Engineer: What surface does the binder cover on this carrier domain-containing protein from the Terrabacteria group?

Analyst: A mostly helical face, with a hydrophobic middle and charged residues around it. The structures and outcomes here all come from a prediction model, with no measurements behind them.

Engineer: The target sequence is MTMLGAITKLVREYVDVDDDQLTRDTDPVRDLHLNSYDLMSIIGRLESDLGIEIGERDVRRLVTLGDLDDYIRSKLAA

The starting minibinder, our first baseline, is SNSWDFILSLRRTGEDEAVLLLEDENGRMIIFFRREGDRLFARIEVGGRTYEMEFEVPEDESLLEIAWRAFLRILEALR

A model of the two together, with the target as the first chain:
Amino acid sequence: MTMLGAITKLVREYVDVDDDQLTRDTDPVRDLHLNSYDLMSIIGRLESDLGIEIGERDVRRLVTLGDLDDYIRSKLAA
Amino acid sequence: SNSWDFILSLRRTGEDEAVLLLEDENGRMIIFFRREGDRLFARIEVGGRTYEMEFEVPEDESLLEIAWRAFLRILEALR
Repeated sequence: MTMLGAITKLVREYVDVDDDQLTRDTDPVRDLHLNSYDLMSIIGRLESDLGIEIGERDVRRLVTLGDLDDYIRSKLAA
Repeated sequence: SNSWDFILSLRRTGEDEAVLLLEDENGRMIIFFRREGDRLFARIEVGGRTYEMEFEVPEDESLLEIAWRAFLRILEALR
């Protein structure tokens, strides 16, 4: 099960891009120009939708959509 | 700062007080948190507006942990 699909679905609510344009190496700020409010909103929605806690220190270490996917998958693997 | 090119800061300013700053080239959001027992109060300043919210919080979690989770809920409430 991959969370990248859930991530890209949320990202596309804020940025007009096709799924093919979103990869694990995509940086949502640098490549997509997402503002900080929208990016943090996406984080909060993932937290709520998936029933996980995404900590402040962990958020600071995320750079790409792949990093976020990996982090979420590690939180769900119990 | 963060791995991303914007400012996100959450700092303790007192025994039961904390401040969160989120800022990029388009603007800033400042949230003042104050904890009273199992309640966390938040005053949000963003876009020239002020909002006030409060949350029921576990007494056994740290101030910064409850402030962070409240921040994410605030963003969902204000979107």

What does p.Leu10Arg do in the binder's first strand?

Analyst: It is predicted to diminish binding sharply. Leu10 only grazes the target's Arg60, yet with arginine there the model cannot place the binder reliably. Repulsion between the arginines or a disturbed binder fold could be responsible.

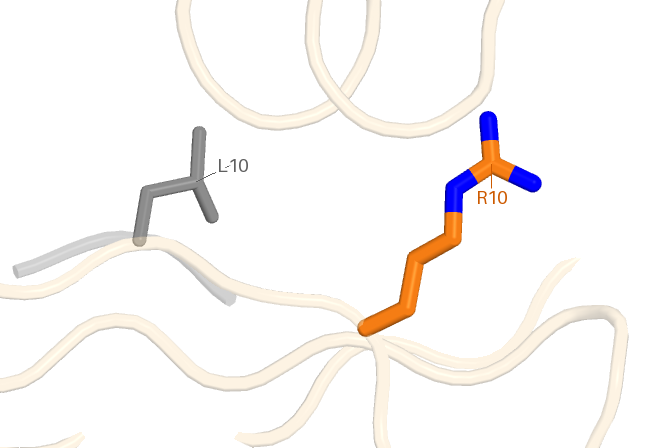
The p.Leu10Arg variant laid onto the earlier pose, with the old side chain gray, the new one orange, and no target residue (blue in these close-ups) near enough to draw. Here and below, any dashes link polar atoms that lie close in one sampled model; the description keeps to bonds found in a majority of the models.

Engineer: And p.Trp4Phe, in the loop before that strand?

Analyst: It underperforms badly in silico. Trp4 nestles against the target's Pro28, Val29, Leu39, Met40, Leu62 and Val63, and hydrogen-bonds to the Val63 backbone. With phenylalanine, no dependable complex emerges, probably because the smaller ring fills less space and cannot donate that bond.

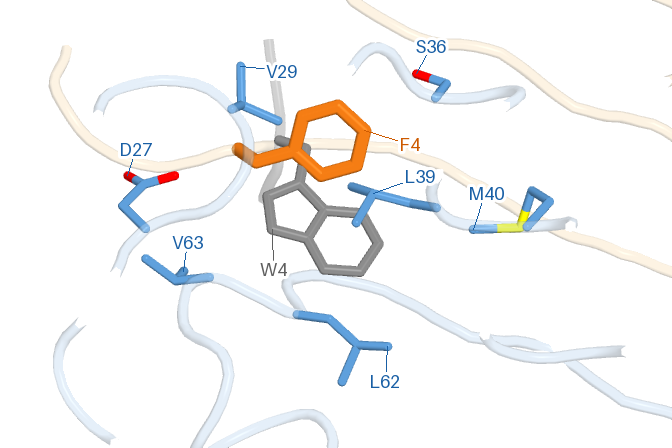
The p.Trp4Phe site with target residues including Val29, Leu39, Met40 and Val63.

Engineer: What about reversing a loop charge with p.Glu61Arg?

Analyst: That is predicted to boost binding, and it becomes the baseline. Glu61 sits near the target's Glu53, negative against negative. Arginine turns that likely repulsion into a salt bridge, and the binder's Arg69 also settles against Glu53.

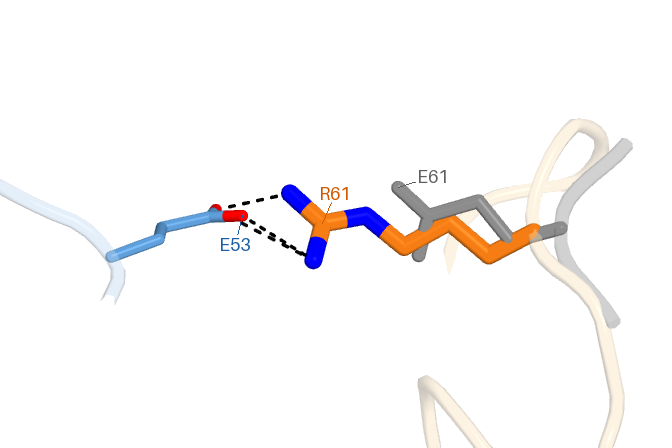
The p.Glu61Arg site with the target's Glu53.

Engineer: How does p.Trp68Arg fare in the binder's helix?

Analyst: Far below the baseline in silico. Trp68 lies across the target's Gly55, Glu56 and Val59 and hydrogen-bonds to the Ile54 backbone. Arginine leaves the docking uncertain, which suggests that a broad ring matters more here than a possible charge pairing with Glu56.

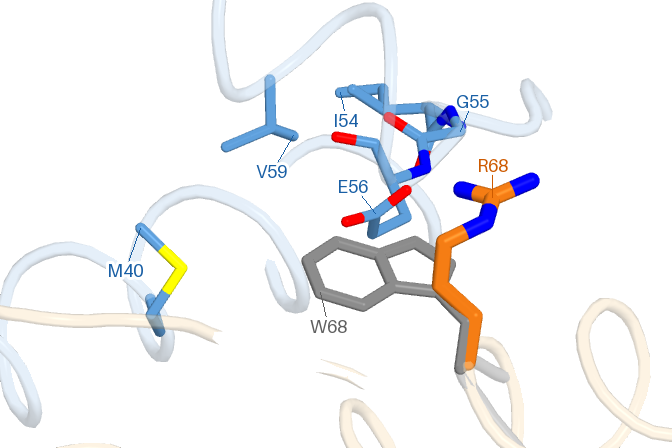
The p.Trp68Arg variant laid onto the earlier pose, with the target's Met40, Ile54, Gly55, Glu56 and Val59.

Engineer: One helical turn along, p.Leu72Tyr?

Analyst: Predicted binding is about the same, so leucine stays. Tyrosine keeps leucine's contacts with the target's Ile43 and Gly44, reaches Glu47 and Ile54, and hydrogen-bonds to the Ile54 backbone. However, the binder's Trp4 and Phe6 lose the target's Met40 while Leu8 and Trp68 gain it, so gains and losses may cancel.

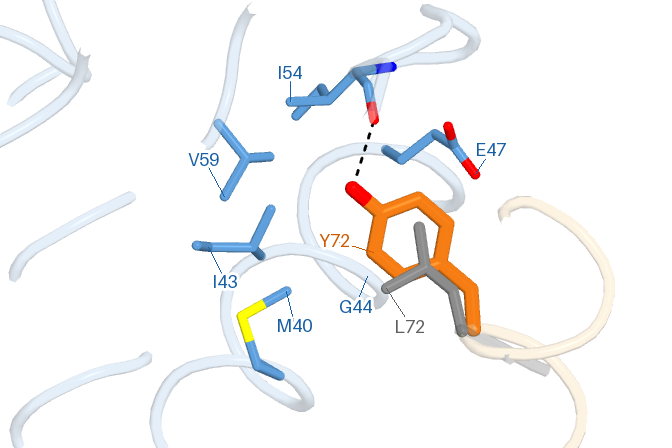
The p.Leu72Tyr site with target residues including Ile43, Gly44, Glu47 and Ile54.

Engineer: Back in the early loop, what comes of p.Asp5Glu?

Analyst: It underperforms in silico. Either acid just brushes the target's Val29. The binder's distant Glu76 loses a hydrogen bond to the backbone of target Arg45, but the local contacts do not explain the drop.

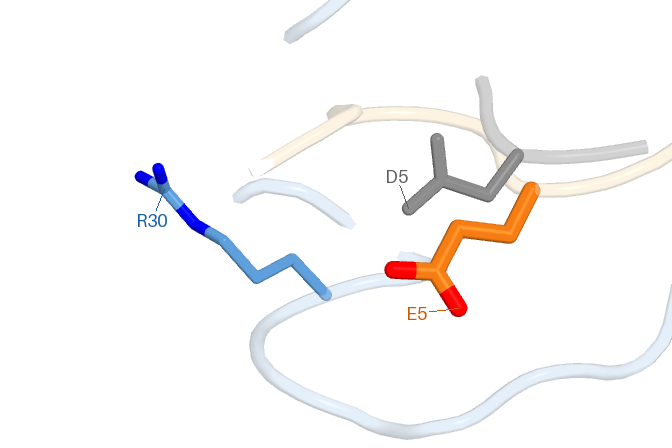
The p.Asp5Glu site with the target's Arg30.

Engineer: Suppose the binder takes p.Arg61Pro.

Analyst: There is no real change in predicted binding, and arginine is retained. Proline gives up the salt bridge to the target's Glu53 and makes no lasting contact. The bridge thus looks dispensable, and the earlier gain may owe much to removing the negative charge.

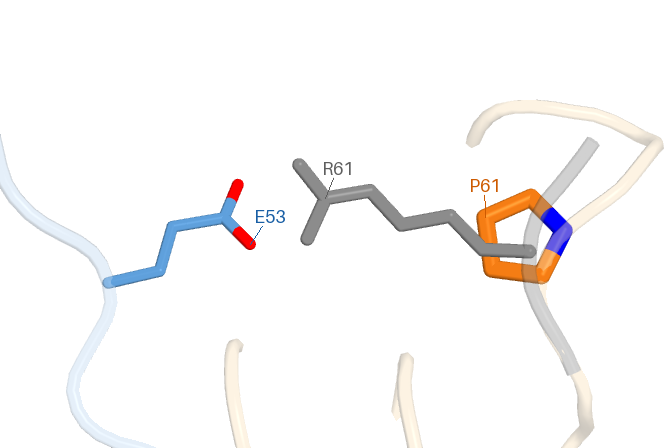
The p.Arg61Pro site with the target's Glu53.

Engineer: And p.Leu22Phe, in the second strand?

Analyst: Predicted binding is greatly diminished. Leu22 rests on the target's Ser36 and Tyr37, and phenylalanine adds Met40. Despite new contacts elsewhere too, the binder's Asp24 loses its hydrogen bond to the Ser36 backbone, and Phe6 lets go of target Val29 and Leu39. The bulkier ring seems to push its neighbours out of place.

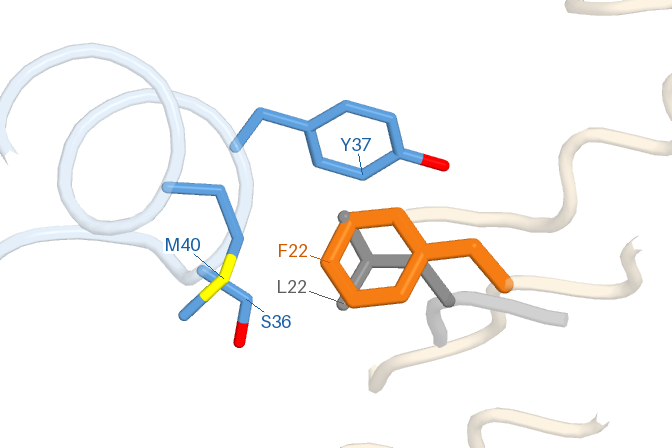
The p.Leu22Phe site with the target's Ser36, Tyr37 and Met40.

Engineer: What happens with p.Phe6His?

Analyst: This loop variant underperforms in silico. Phe6 covers the target's Val29, Ser36, Leu39 and Met40, whereas histidine holds none of them consistently, and the loop's other contacts shift. A more polar ring presumably suits this greasy patch less well.

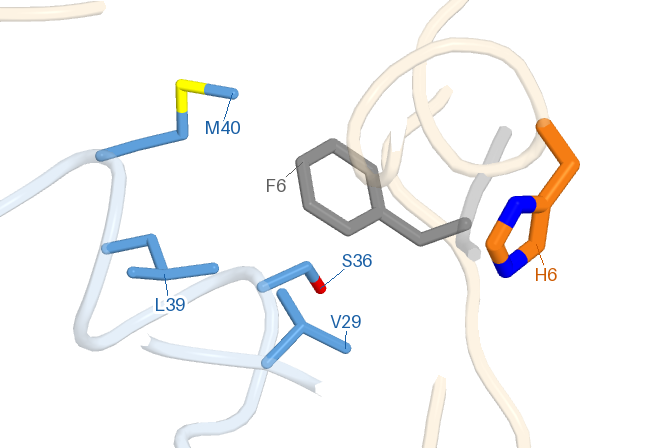
The p.Phe6His site with the target's Val29, Ser36, Leu39 and Met40.

Engineer: How about p.Arg61Val?

Analyst: Valine is predicted to diminish binding. Like proline, it gives up the bridge to the target's Glu53, so that alone cannot be the reason. Here the binder's Arg69 also loses its Glu53 contact and its salt bridge to target Glu47, perhaps because valine changes the loop's shape.

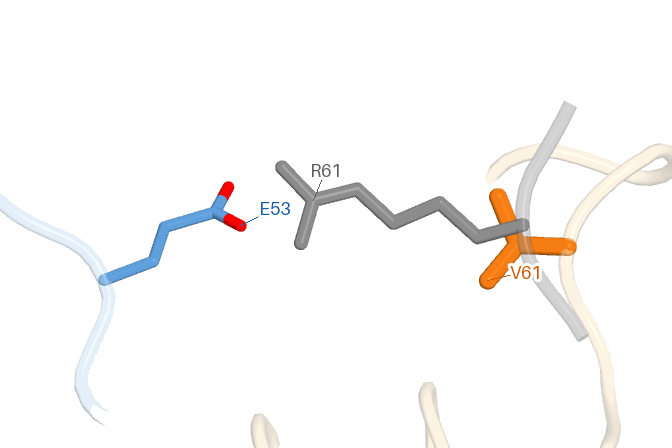
The p.Arg61Val site with the target's Glu53.

Engineer: What of p.Ile74Thr, in the helix?

Analyst: It outperforms the baseline in silico and is carried forward alongside Arg61. Neither isoleucine nor the smaller, more polar threonine keeps any contact with the target, so the interface offers no explanation. An effect within the binder itself is possible.

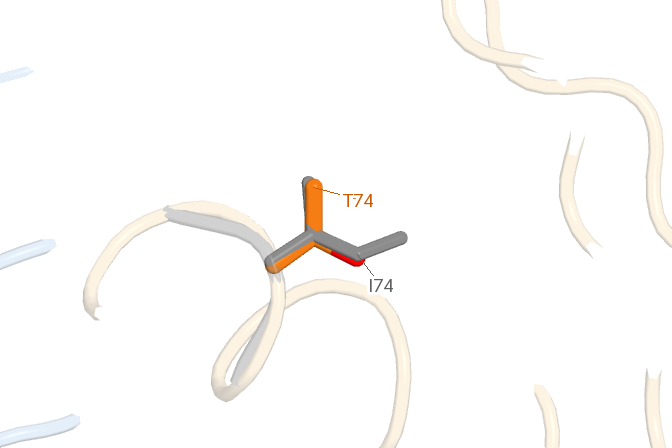
The p.Ile74Thr site, with no target residue near enough to draw.

Engineer: And p.Asp5Pro?

Analyst: Proline is predicted to boost binding and joins the baseline. It sits against the target's Val29, which aspartate only skims. The binder's Trp4 trades target Pro28 for Val59 and Arg60, and Leu8 gains Met40, although Ser3 loses its hydrogen bonding to the Arg60 backbone. A rigid, nonpolar residue plausibly suits this spot better than either acid.

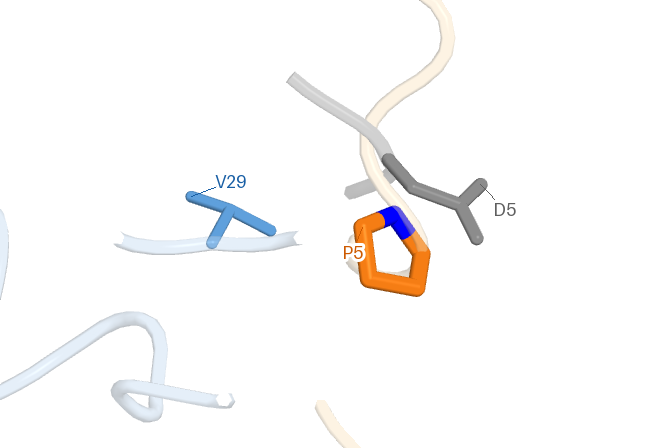
The p.Asp5Pro site with the target's Val29.

Engineer: At the binder's C-terminus, what does p.Arg79Gln do?

Analyst: It comes out level in silico and is not adopted. Arg79 lies against the target's Arg45, a like charge, while glutamine instead hydrogen-bonds to target Ser41. The binder's Arg69 loses a salt bridge to target Glu53, which may offset any benefit.

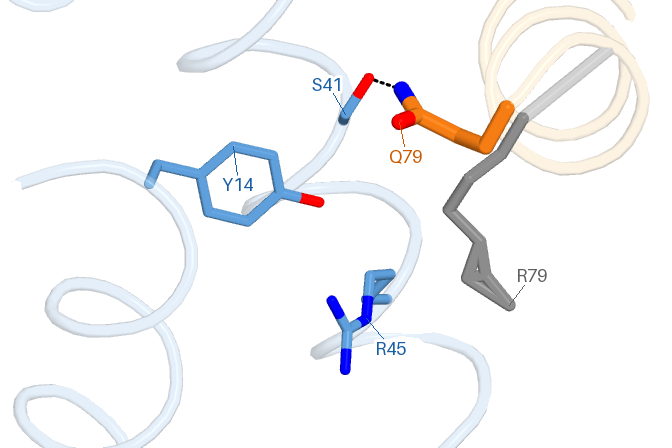
The p.Arg79Gln site with the target's Tyr14, Ser41 and Arg45.

Engineer: What is the prediction for p.Phe6Glu?

Analyst: A steep fall in predicted binding. Phenylalanine's contacts with the target's Ser36, Leu39 and Met40 vanish, and glutamate makes no stable ones. The binder's Pro5 also loses target Val29, and Leu8 loses Met40. Burying a charge is costly, so this fits the histidine result: the patch appears to need a nonpolar partner.

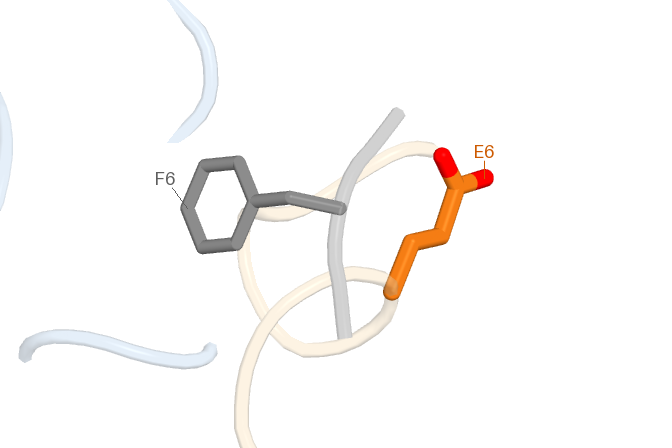
The p.Phe6Glu site, with the old binder laid onto the new pose and no target residue near enough to draw.

Engineer: In the third strand, p.Arg28Lys?

Analyst: Predicted binding hardly moves, and Arg28 remains. Both residues hydrogen-bond to the target's Tyr37 through their backbone, which probably makes the side-chain swap immaterial.

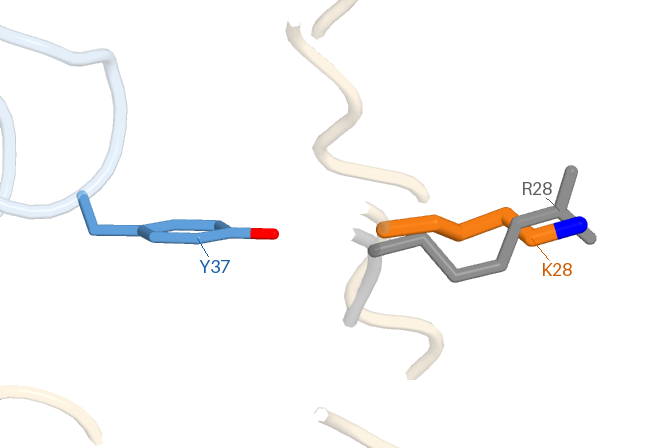
The p.Arg28Lys site with the target's Tyr37.

Engineer: And p.Glu76Asn, late in the helix?

Analyst: The variant matches the baseline in silico, so Glu76 stays. Glutamate leans on the target's Gly44, while the shorter asparagine only skims Ser41, Gly44 and Arg45. That contact seems to contribute little.

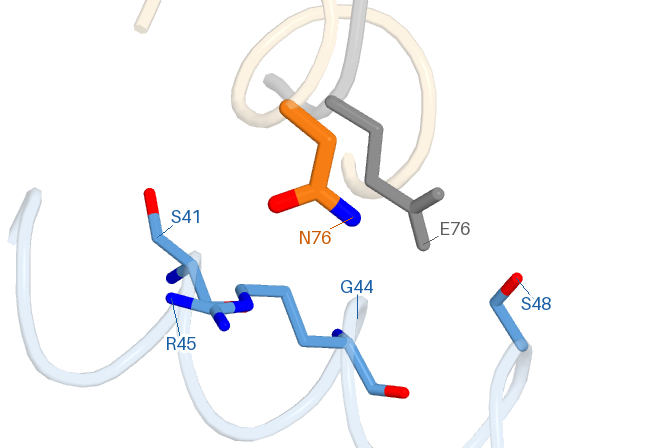
The p.Glu76Asn site with the target's Ser41, Gly44, Arg45 and Ser48.

Engineer: What about p.Met29Leu, in the third strand?

Analyst: It is predicted to neither boost nor diminish binding, and is left out. Met29 has a backbone hydrogen bond to the target's Tyr37, which leucine merely grazes. The binder's Asn2 gains a backbone bond to target Arg60, possibly compensating.

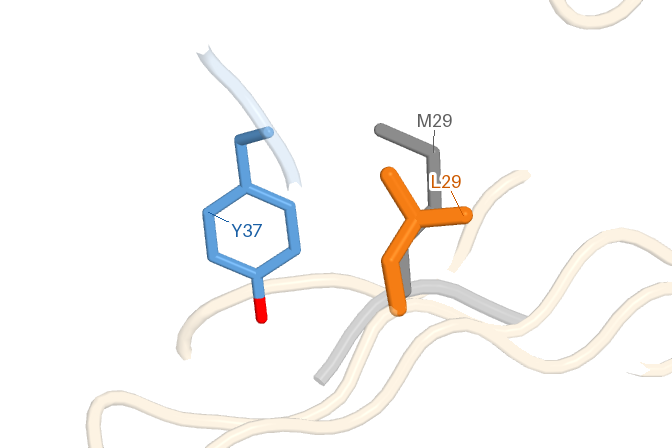
The p.Met29Leu site with the target's Tyr37.

Engineer: Which design comes out best overall?

Analyst: The one carrying p.Asp5Pro/p.Glu61Arg/p.Ile74Thr. It far outperforms the start in silico, with a confidently predicted interface. Its sequence is SNSWPFILSLRRTGEDEAVLLLEDENGRMIIFFRREGDRLFARIEVGGRTYEMEFEVPEDRSLLEIAWRAFLRTLEALR

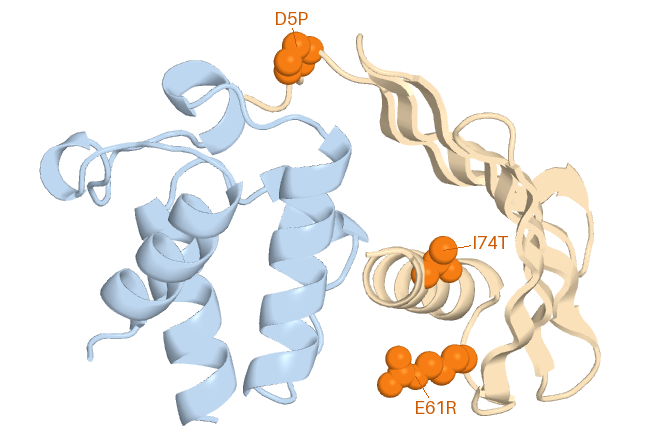
The final complex, with the target pale blue, the binder pale orange and the side chains that differ from the start as orange spheres.

Engineer: So what does this target want from a binder?

Analyst: The predictions favor large aromatic side chains on its hydrophobic surface: the binder's Trp4 and Phe6 around target Met40, and Trp68 over target Gly55 to Val59. They favor proline at binder position 5, against target Val29, and leucine at 22, where Asp24 and the third strand's backbone hydrogen-bond to target Ser36 and Tyr37.

Near the target's Glu53, arginine or proline does best at binder position 61, and threonine is preferred at 74 for unclear reasons. Binder positions 28, 29, 72, 76 and 79 tolerate the substitutions tried. The changes to avoid are a smaller ring at 4, glutamate at 5, polar or charged residues at 6, arginine at 10 or 68, added bulk at 22, and glutamate or valine at 61.